# Mutational analysis of a minibinder against an abasic site processing protein

The target is the abasic site processing protein of *Cephaloticoccus* sp.

Target sequence: MCNRYTLIDPDGAFAEIARILGVPLNKPDWVTQRYNIGLMQIAPTVVNRGSGHEVLPMNFGYFPRAGADMINNARSETVYAKPSFKKAVVSHRCAIPTTGFIDWETDEKGRKWPHVFTLDHGRPYAMAAIWNSGSAEKAVPPNFCIVTREPNELVGRIHNRMPVILREEHLARWLDPSPMAESEFLEIAKPYPADRMKEHEISTYANNVRHEGPECFGPPTPRPKRDAQLELGFE

Starting binder sequence: MKKKSLSDKIVKVIKKLLKKYFKAYKKNGYSPNADEAINNVMILAKAFGLSPKEVAEARQILRDEAEKLKKQ

None of these binders has been made or assayed, and every structure and binding effect is a prediction.

## Trial 1: Y30H

For Y30H, the predicted binding verdict is neutral. Tyr30, in a binder loop, packs against target Leu39, whereas the smaller histidine ring meets target Met70. One nonpolar contact appears to replace another, and the starting design remains the running best.

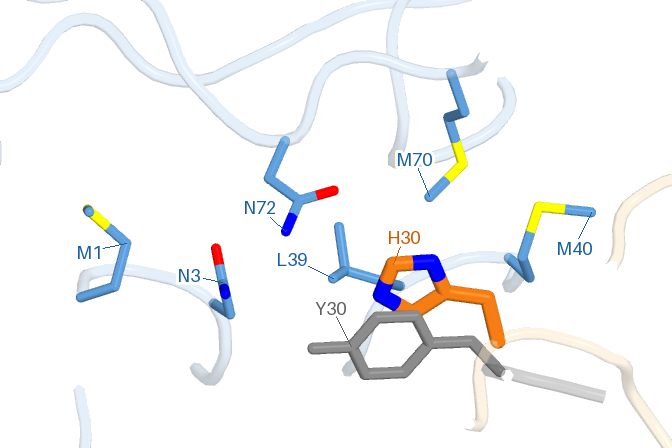
Y30H near target Leu39, Met40 and Met70, with the old side chain gray, the new one orange and target residues blue. In every panel, a dashed line is a polar contact in that particular model; the discussion ignores those that don't recur across predictions.

## Trial 2: L17A and K20R

Comparing L17A and K20R with the running best, the predicted advantage lies heavily with the running best. In binder helix 1, Leu17 rests on target Ala139 and Pro141, but alanine only grazes Ala139. Arg20 reaches target Phe63 and hydrogen bonds to the backbone of Ala66. The binder shifts, and its Asn40 loses a hydrogen bond to the target's Ile42 backbone. Lost hydrophobic bulk is a plausible cause, although the mutations are not separated. Both are discarded.

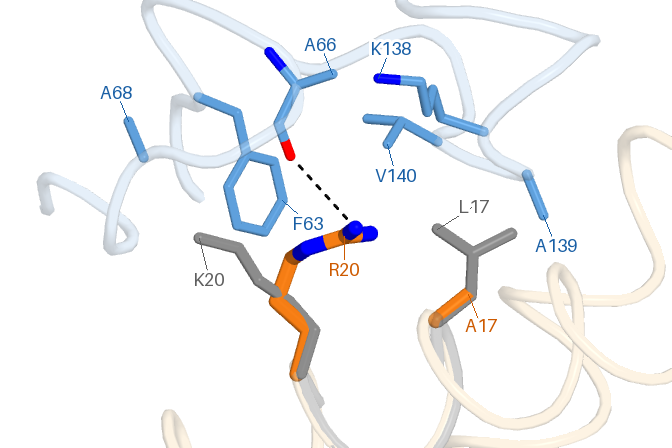
L17A and K20R near target Phe63, Ala66 and Ala139, with the old binder superimposed on the new pose.

## Trial 3: N33D and E36R

The computed effect of N33D with E36R is strongly detrimental. Glu36, in binder helix 2, forms a salt bridge with target Arg210; arginine brings a like charge close to it and packs on target Met40 and Gln41. In the binder loop, Asp33 makes no lasting contact. The binder moves, and its Tyr21 leaves target Asn59. This rearrangement may explain the loss, but cannot be assigned to either mutation, and neither is kept.

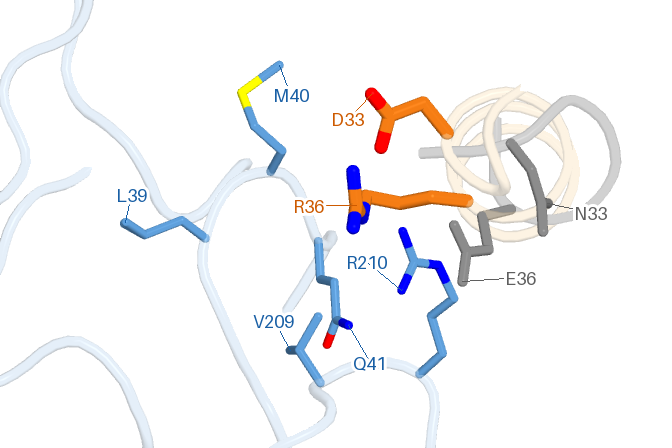
N33D and E36R near target Met40, Gln41 and Arg210.

## Trial 4: N28L

With N28L, the binder is predicted to rank above the running best. Asn28, in helix 1, only brushes target Met70, while leucine packs against target Met40, whose greasy side chain probably prefers hydrocarbon to an amide. Binder Tyr25 and Tyr30 also settle against target Arg210, and Tyr30 trades packing on target Leu39 for a hydrogen bond to its backbone. N28L is carried forward.

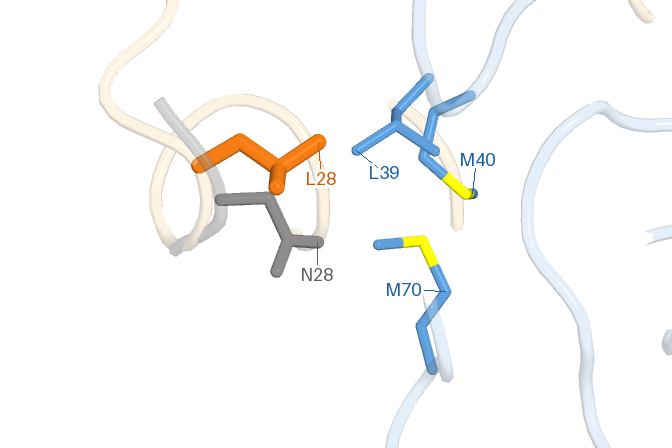
N28L near target Leu39, Met40 and Met70, with the old binder superimposed on the new pose.

## Trial 5: N33D

The N33D variant is expected to engage the target less strongly than the running best. Aspartate preserves the packing of Asn33 on target Arg210 and adds a salt bridge, but binder Tyr30 loses its hydrogen bond to the target's Leu39 backbone. The charge pair may contribute too little to offset that loss. Asn33 stays.

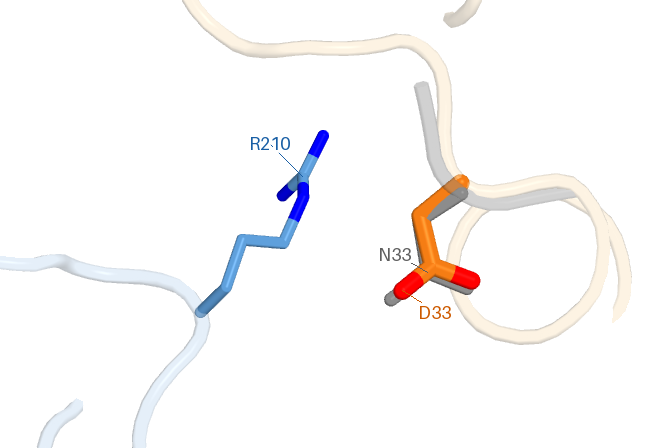
N33D beside target Arg210.

## Trial 6: K20L

The computed verdict on K20L is neutral. Binder Lys20 lies against target Val140, and leucine lies against the neighboring Pro141, while binder Tyr25 leaves target Arg210. The hydrocarbon stem of lysine may already provide the packing available here, and the mutation is not adopted.

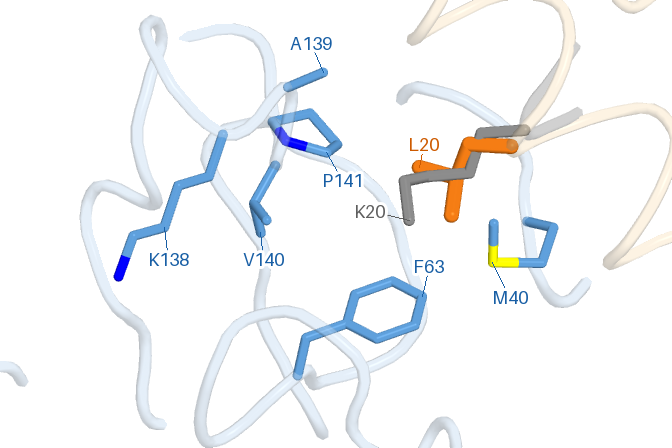
K20L near target Val140 and Pro141.

## Trial 7: N40P and L44Q

Between the N40P and L44Q variant and the running best, the prediction overwhelmingly favors the running best. In binder helix 2, Asn40 hydrogen bonds to the backbone of target Met40 and Ile42, and Leu44 packs on target Ile42 and Pro141. The variant cannot be placed reliably on the target. Proline cannot make those bonds and tends to distort helices, while glutamine puts a polar group on a hydrophobic patch. Either could be responsible, and both are dropped.

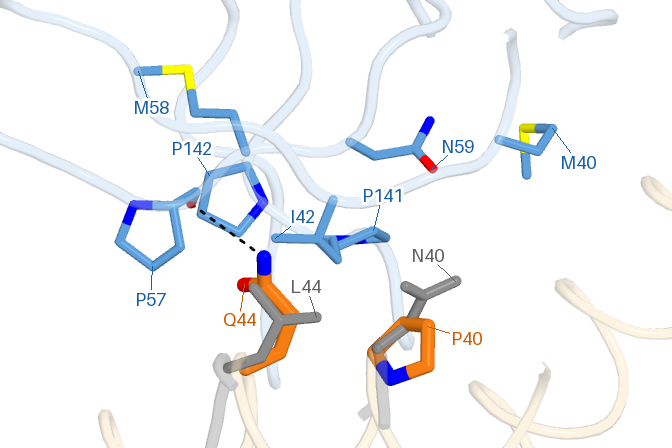
N40P and L44Q near target Met40, Ile42 and Pro141.

## Trial 8: K16M, Y21M, I43V and L44V

The joint effect of K16M, Y21M, I43V and L44V on predicted binding is severely detrimental. Binder Met16 preserves the contact with target Ala139, but Met21 gives up tyrosine's hold on target Asn59 and scarcely reaches Met40. The shorter valines at 43 and 44 still meet target Ile42 but lose Pro57 and Pro141, respectively. Binder Asn40 also loses its bond to the Ile42 backbone. Together the mutations probably underfill the interface, and none is retained.

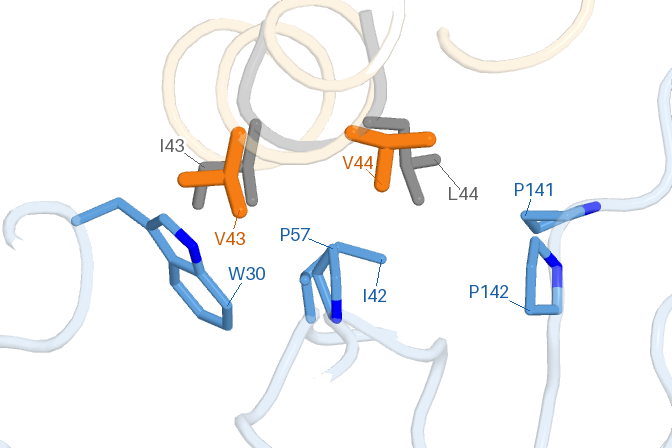
I43V and L44V near target Trp30, Ile42, Pro57 and Pro141.

## Trial 9: K16D and A24G

With K16D and A24G, the binder likely ranks above the running best. Both helix 1 positions loosen their own contacts, Asp16 with target Ala139 and Gly24 with target Met40. Elsewhere, binder Val13, Tyr25 and Leu28 gain packing on target Ala136, Met40 and Leu39, respectively. Smaller residues may let the helix seat better, although neither mutation can be credited alone. Both are carried forward.

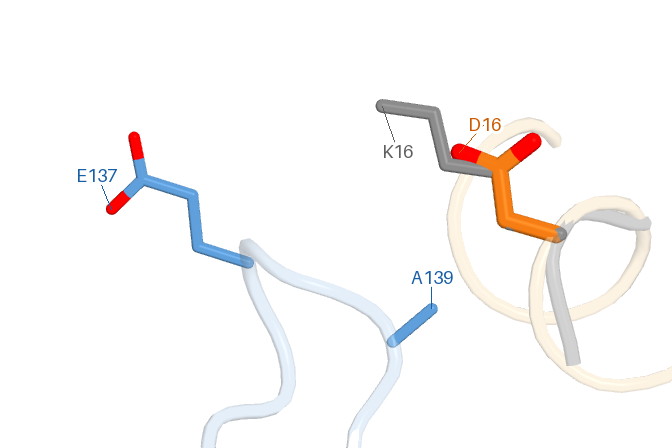
K16D near target Glu137 and Ala139.

## Trial 10: N33D

In this background, the N33D variant is modelled to bind about as strongly as the running best. Asp33 again adds a salt bridge to target Arg210, this time with no contact lost elsewhere. The cost of stripping water from the charges may cancel their attraction, and the running best is unchanged.

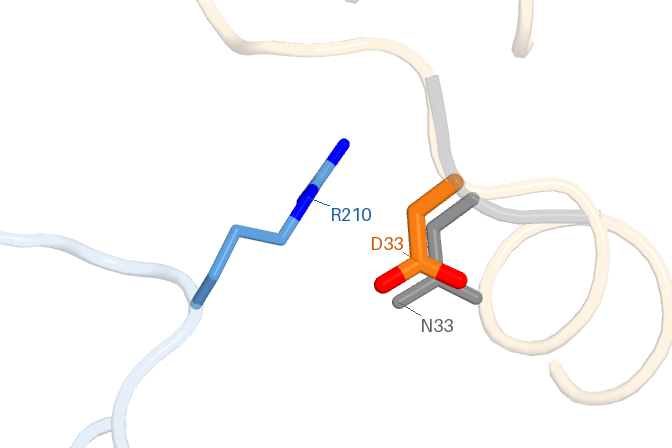
N33D and target Arg210.

## Trial 11: Y21F and P32I

For Y21F with P32I, the predicted verdict is neutral. Without the hydroxyl, binder Phe21 cannot hydrogen bond to target Asn59, but its ring packs on target Met40 and Ile42. In the binder loop, Ile32 loses proline's faint contact with target Arg210, while Ser31 gains a hydrogen bond to that arginine. The ring at 21 may matter more than its hydroxyl. Neither mutation is kept.

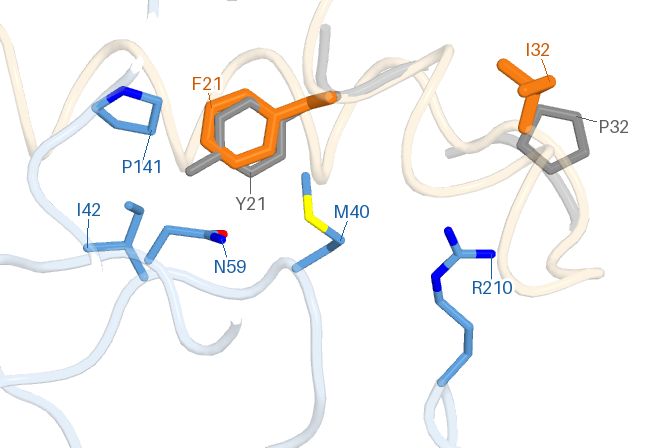
Y21F and P32I near target Met40, Ile42, Asn59 and Arg210.

## Trial 12: N40D, L44I, A47Y and F48W

Set against the running best, the variant with N40D, L44I, A47Y and F48W has the predicted advantage. Along binder helix 2, Asp40 keeps the hydrogen bond to the backbone of target Ile42 but not Met40, and Ile44 adds target Pro57 to its contacts. Where Ala47 meets only Pro57, tyrosine also covers target Leu56 and Pro142 and hydrogen bonds to Arg49. Phe48 has no persistent partner, whereas tryptophan reaches target Ala136, Ala139 and Val140.

The larger aromatics plausibly bury more nonpolar surface, outweighing the contacts binder Lys20 loses with target Phe63, Val140 and Pro141. Individual contributions are unresolved, and all four mutations are carried forward.

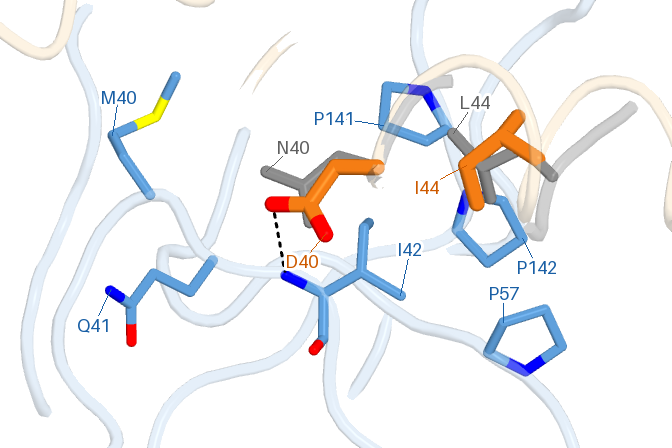
N40D and L44I near target Met40, Ile42, Pro57 and Pro141.

## Trial 13: N33D

The computed effect of N33D on the new running best is neutral. Aspartate packs on target Arg210 as the similarly sized asparagine does, here without a salt bridge. It is not adopted.

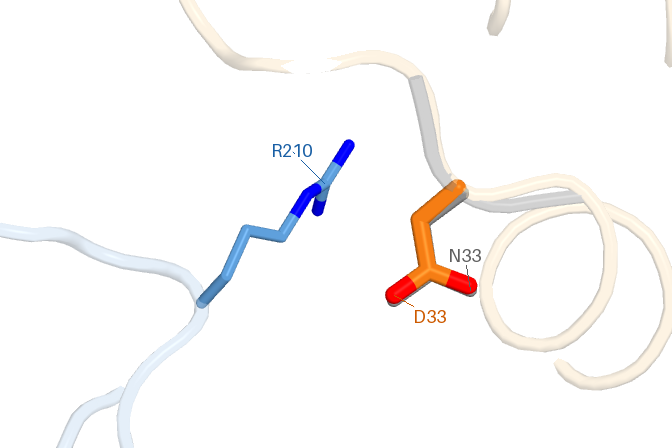
N33D next to target Arg210.

## Trial 14: L17I, Y21N, K27Y and E36Q

With L17I, Y21N, K27Y and E36Q, the binder is predicted to rank far below the running best. The mutated helix 1 positions all disengage: Ile17 from target Ala139 and Pro141, Asn21 from Met40, Ile42 and Asn59, and Tyr27 from the salt bridge that lysine makes with Asp69. Binder Gln36 loses the salt bridge to target Arg210 and only skims Arg34 and Gln41. Weakened anchoring of helix 1 is a likely cause, though no mutation is isolated. All are discarded.

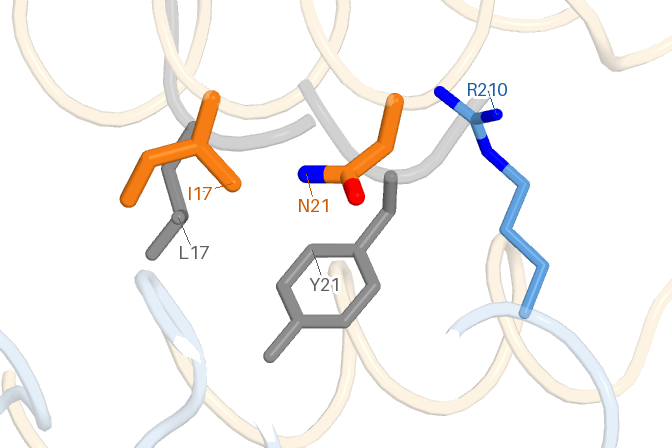
L17I and Y21N, with target Arg210 drawn and the old binder superimposed on the new pose.

## Trial 15: K9R and N33D

The variant combining K9R and N33D is expected to bind as strongly as the running best. Binder Lys9 hardly reaches target Glu137, and arginine finds no steady partner. Asp33 preserves the packing on target Arg210. Binder Trp48 gains contact with target Pro141, without evident benefit, and neither mutation is retained.

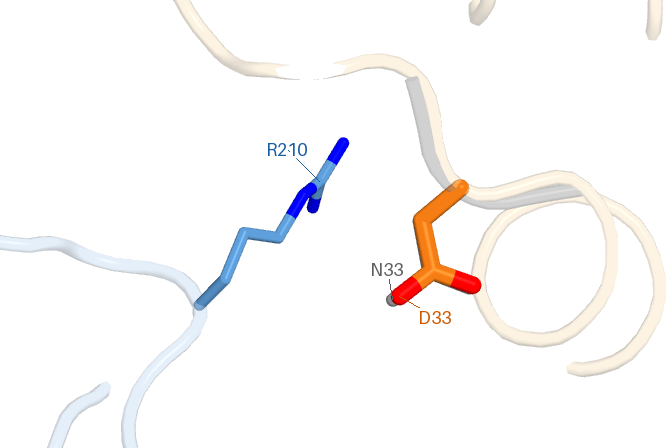
N33D alongside target Arg210.

## Trial 16: E36R

For E36R alone, the predicted verdict is neutral. Binder Arg36 gives up glutamate's salt bridge to target Arg210 and hydrogen bond to Gln41, but packs on Gln41 and, despite their like charges, Arg34. Binder Tyr25 and Tyr30 leave Arg210, while the Pro32 backbone gains a hydrogen bond to it. The contacts do not fully explain this tolerance, which suggests the salt bridge is dispensable here. Glu36 stays.

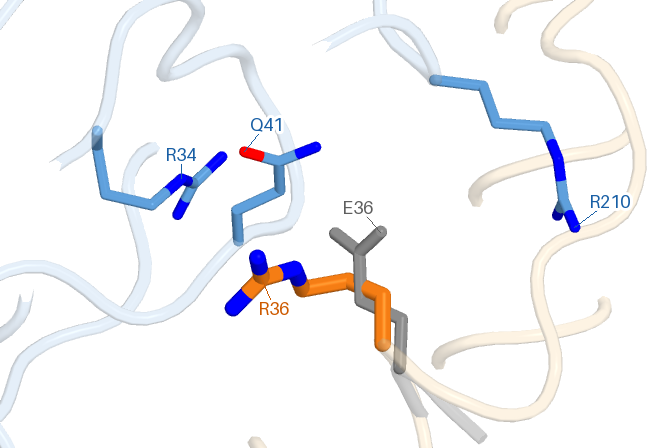
E36R near target Arg34, Gln41 and Arg210.

## The resulting design

The best design overall comes from trial 12 and carries K16D, A24G, N28L, N40D, L44I, A47Y and F48W. Its interface is confidently modelled, and it is predicted to bind far better than the starting design.

Final binder sequence: MKKKSLSDKIVKVIKDLLKKYFKGYKKLGYSPNADEAINDVMIIAKYWGLSPKEVAEARQILRDEAEKLKKQ

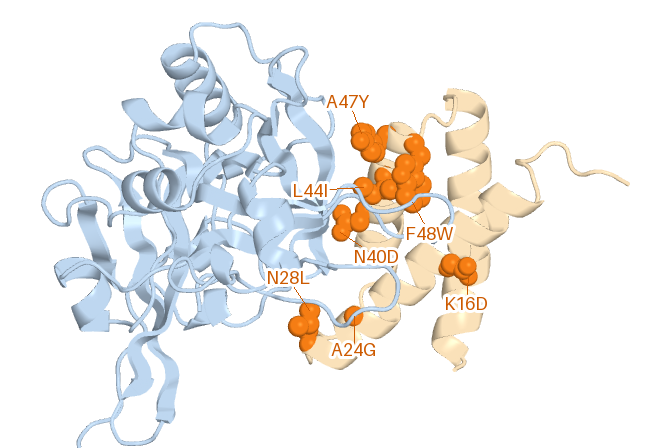
The final complex, with the target pale blue, the binder pale orange and side chains that differ from the start as orange spheres.

## What the target wants from a binder

The predictions favor broad hydrophobic packing from both binder helices. In helix 1, this means leucine at 17 against target Ala139 and Pro141, an aromatic ring at 21 over Met40 and Ile42, and leucine at 28 against Leu39, Met40 and Met70. Smaller residues at 16 and 24 are favored as a pair.

In helix 2, the predictions favor asparagine or aspartate at 40 to bond with the target's Ile42 backbone, and leucine-sized side chains at 43 and 44 over target Trp30, Ile42, Pro57 and Pro141. Tyrosine at 47 and tryptophan at 48, favored as part of a group, extend coverage to target Arg49, Leu56 and the Ala136 to Pro142 loop.

Charge pairing with target Arg210 appears secondary: aspartate at binder position 33 never improves predicted binding, and arginine at 36 is tolerated alone in the final background, though strongly disfavored alongside Asp33 in the starting one. The main things to avoid, all inferred from combined mutations, are shrinking positions 17, 21, 43 and 44, placing polar amides at 21 or 44, and introducing proline at 40.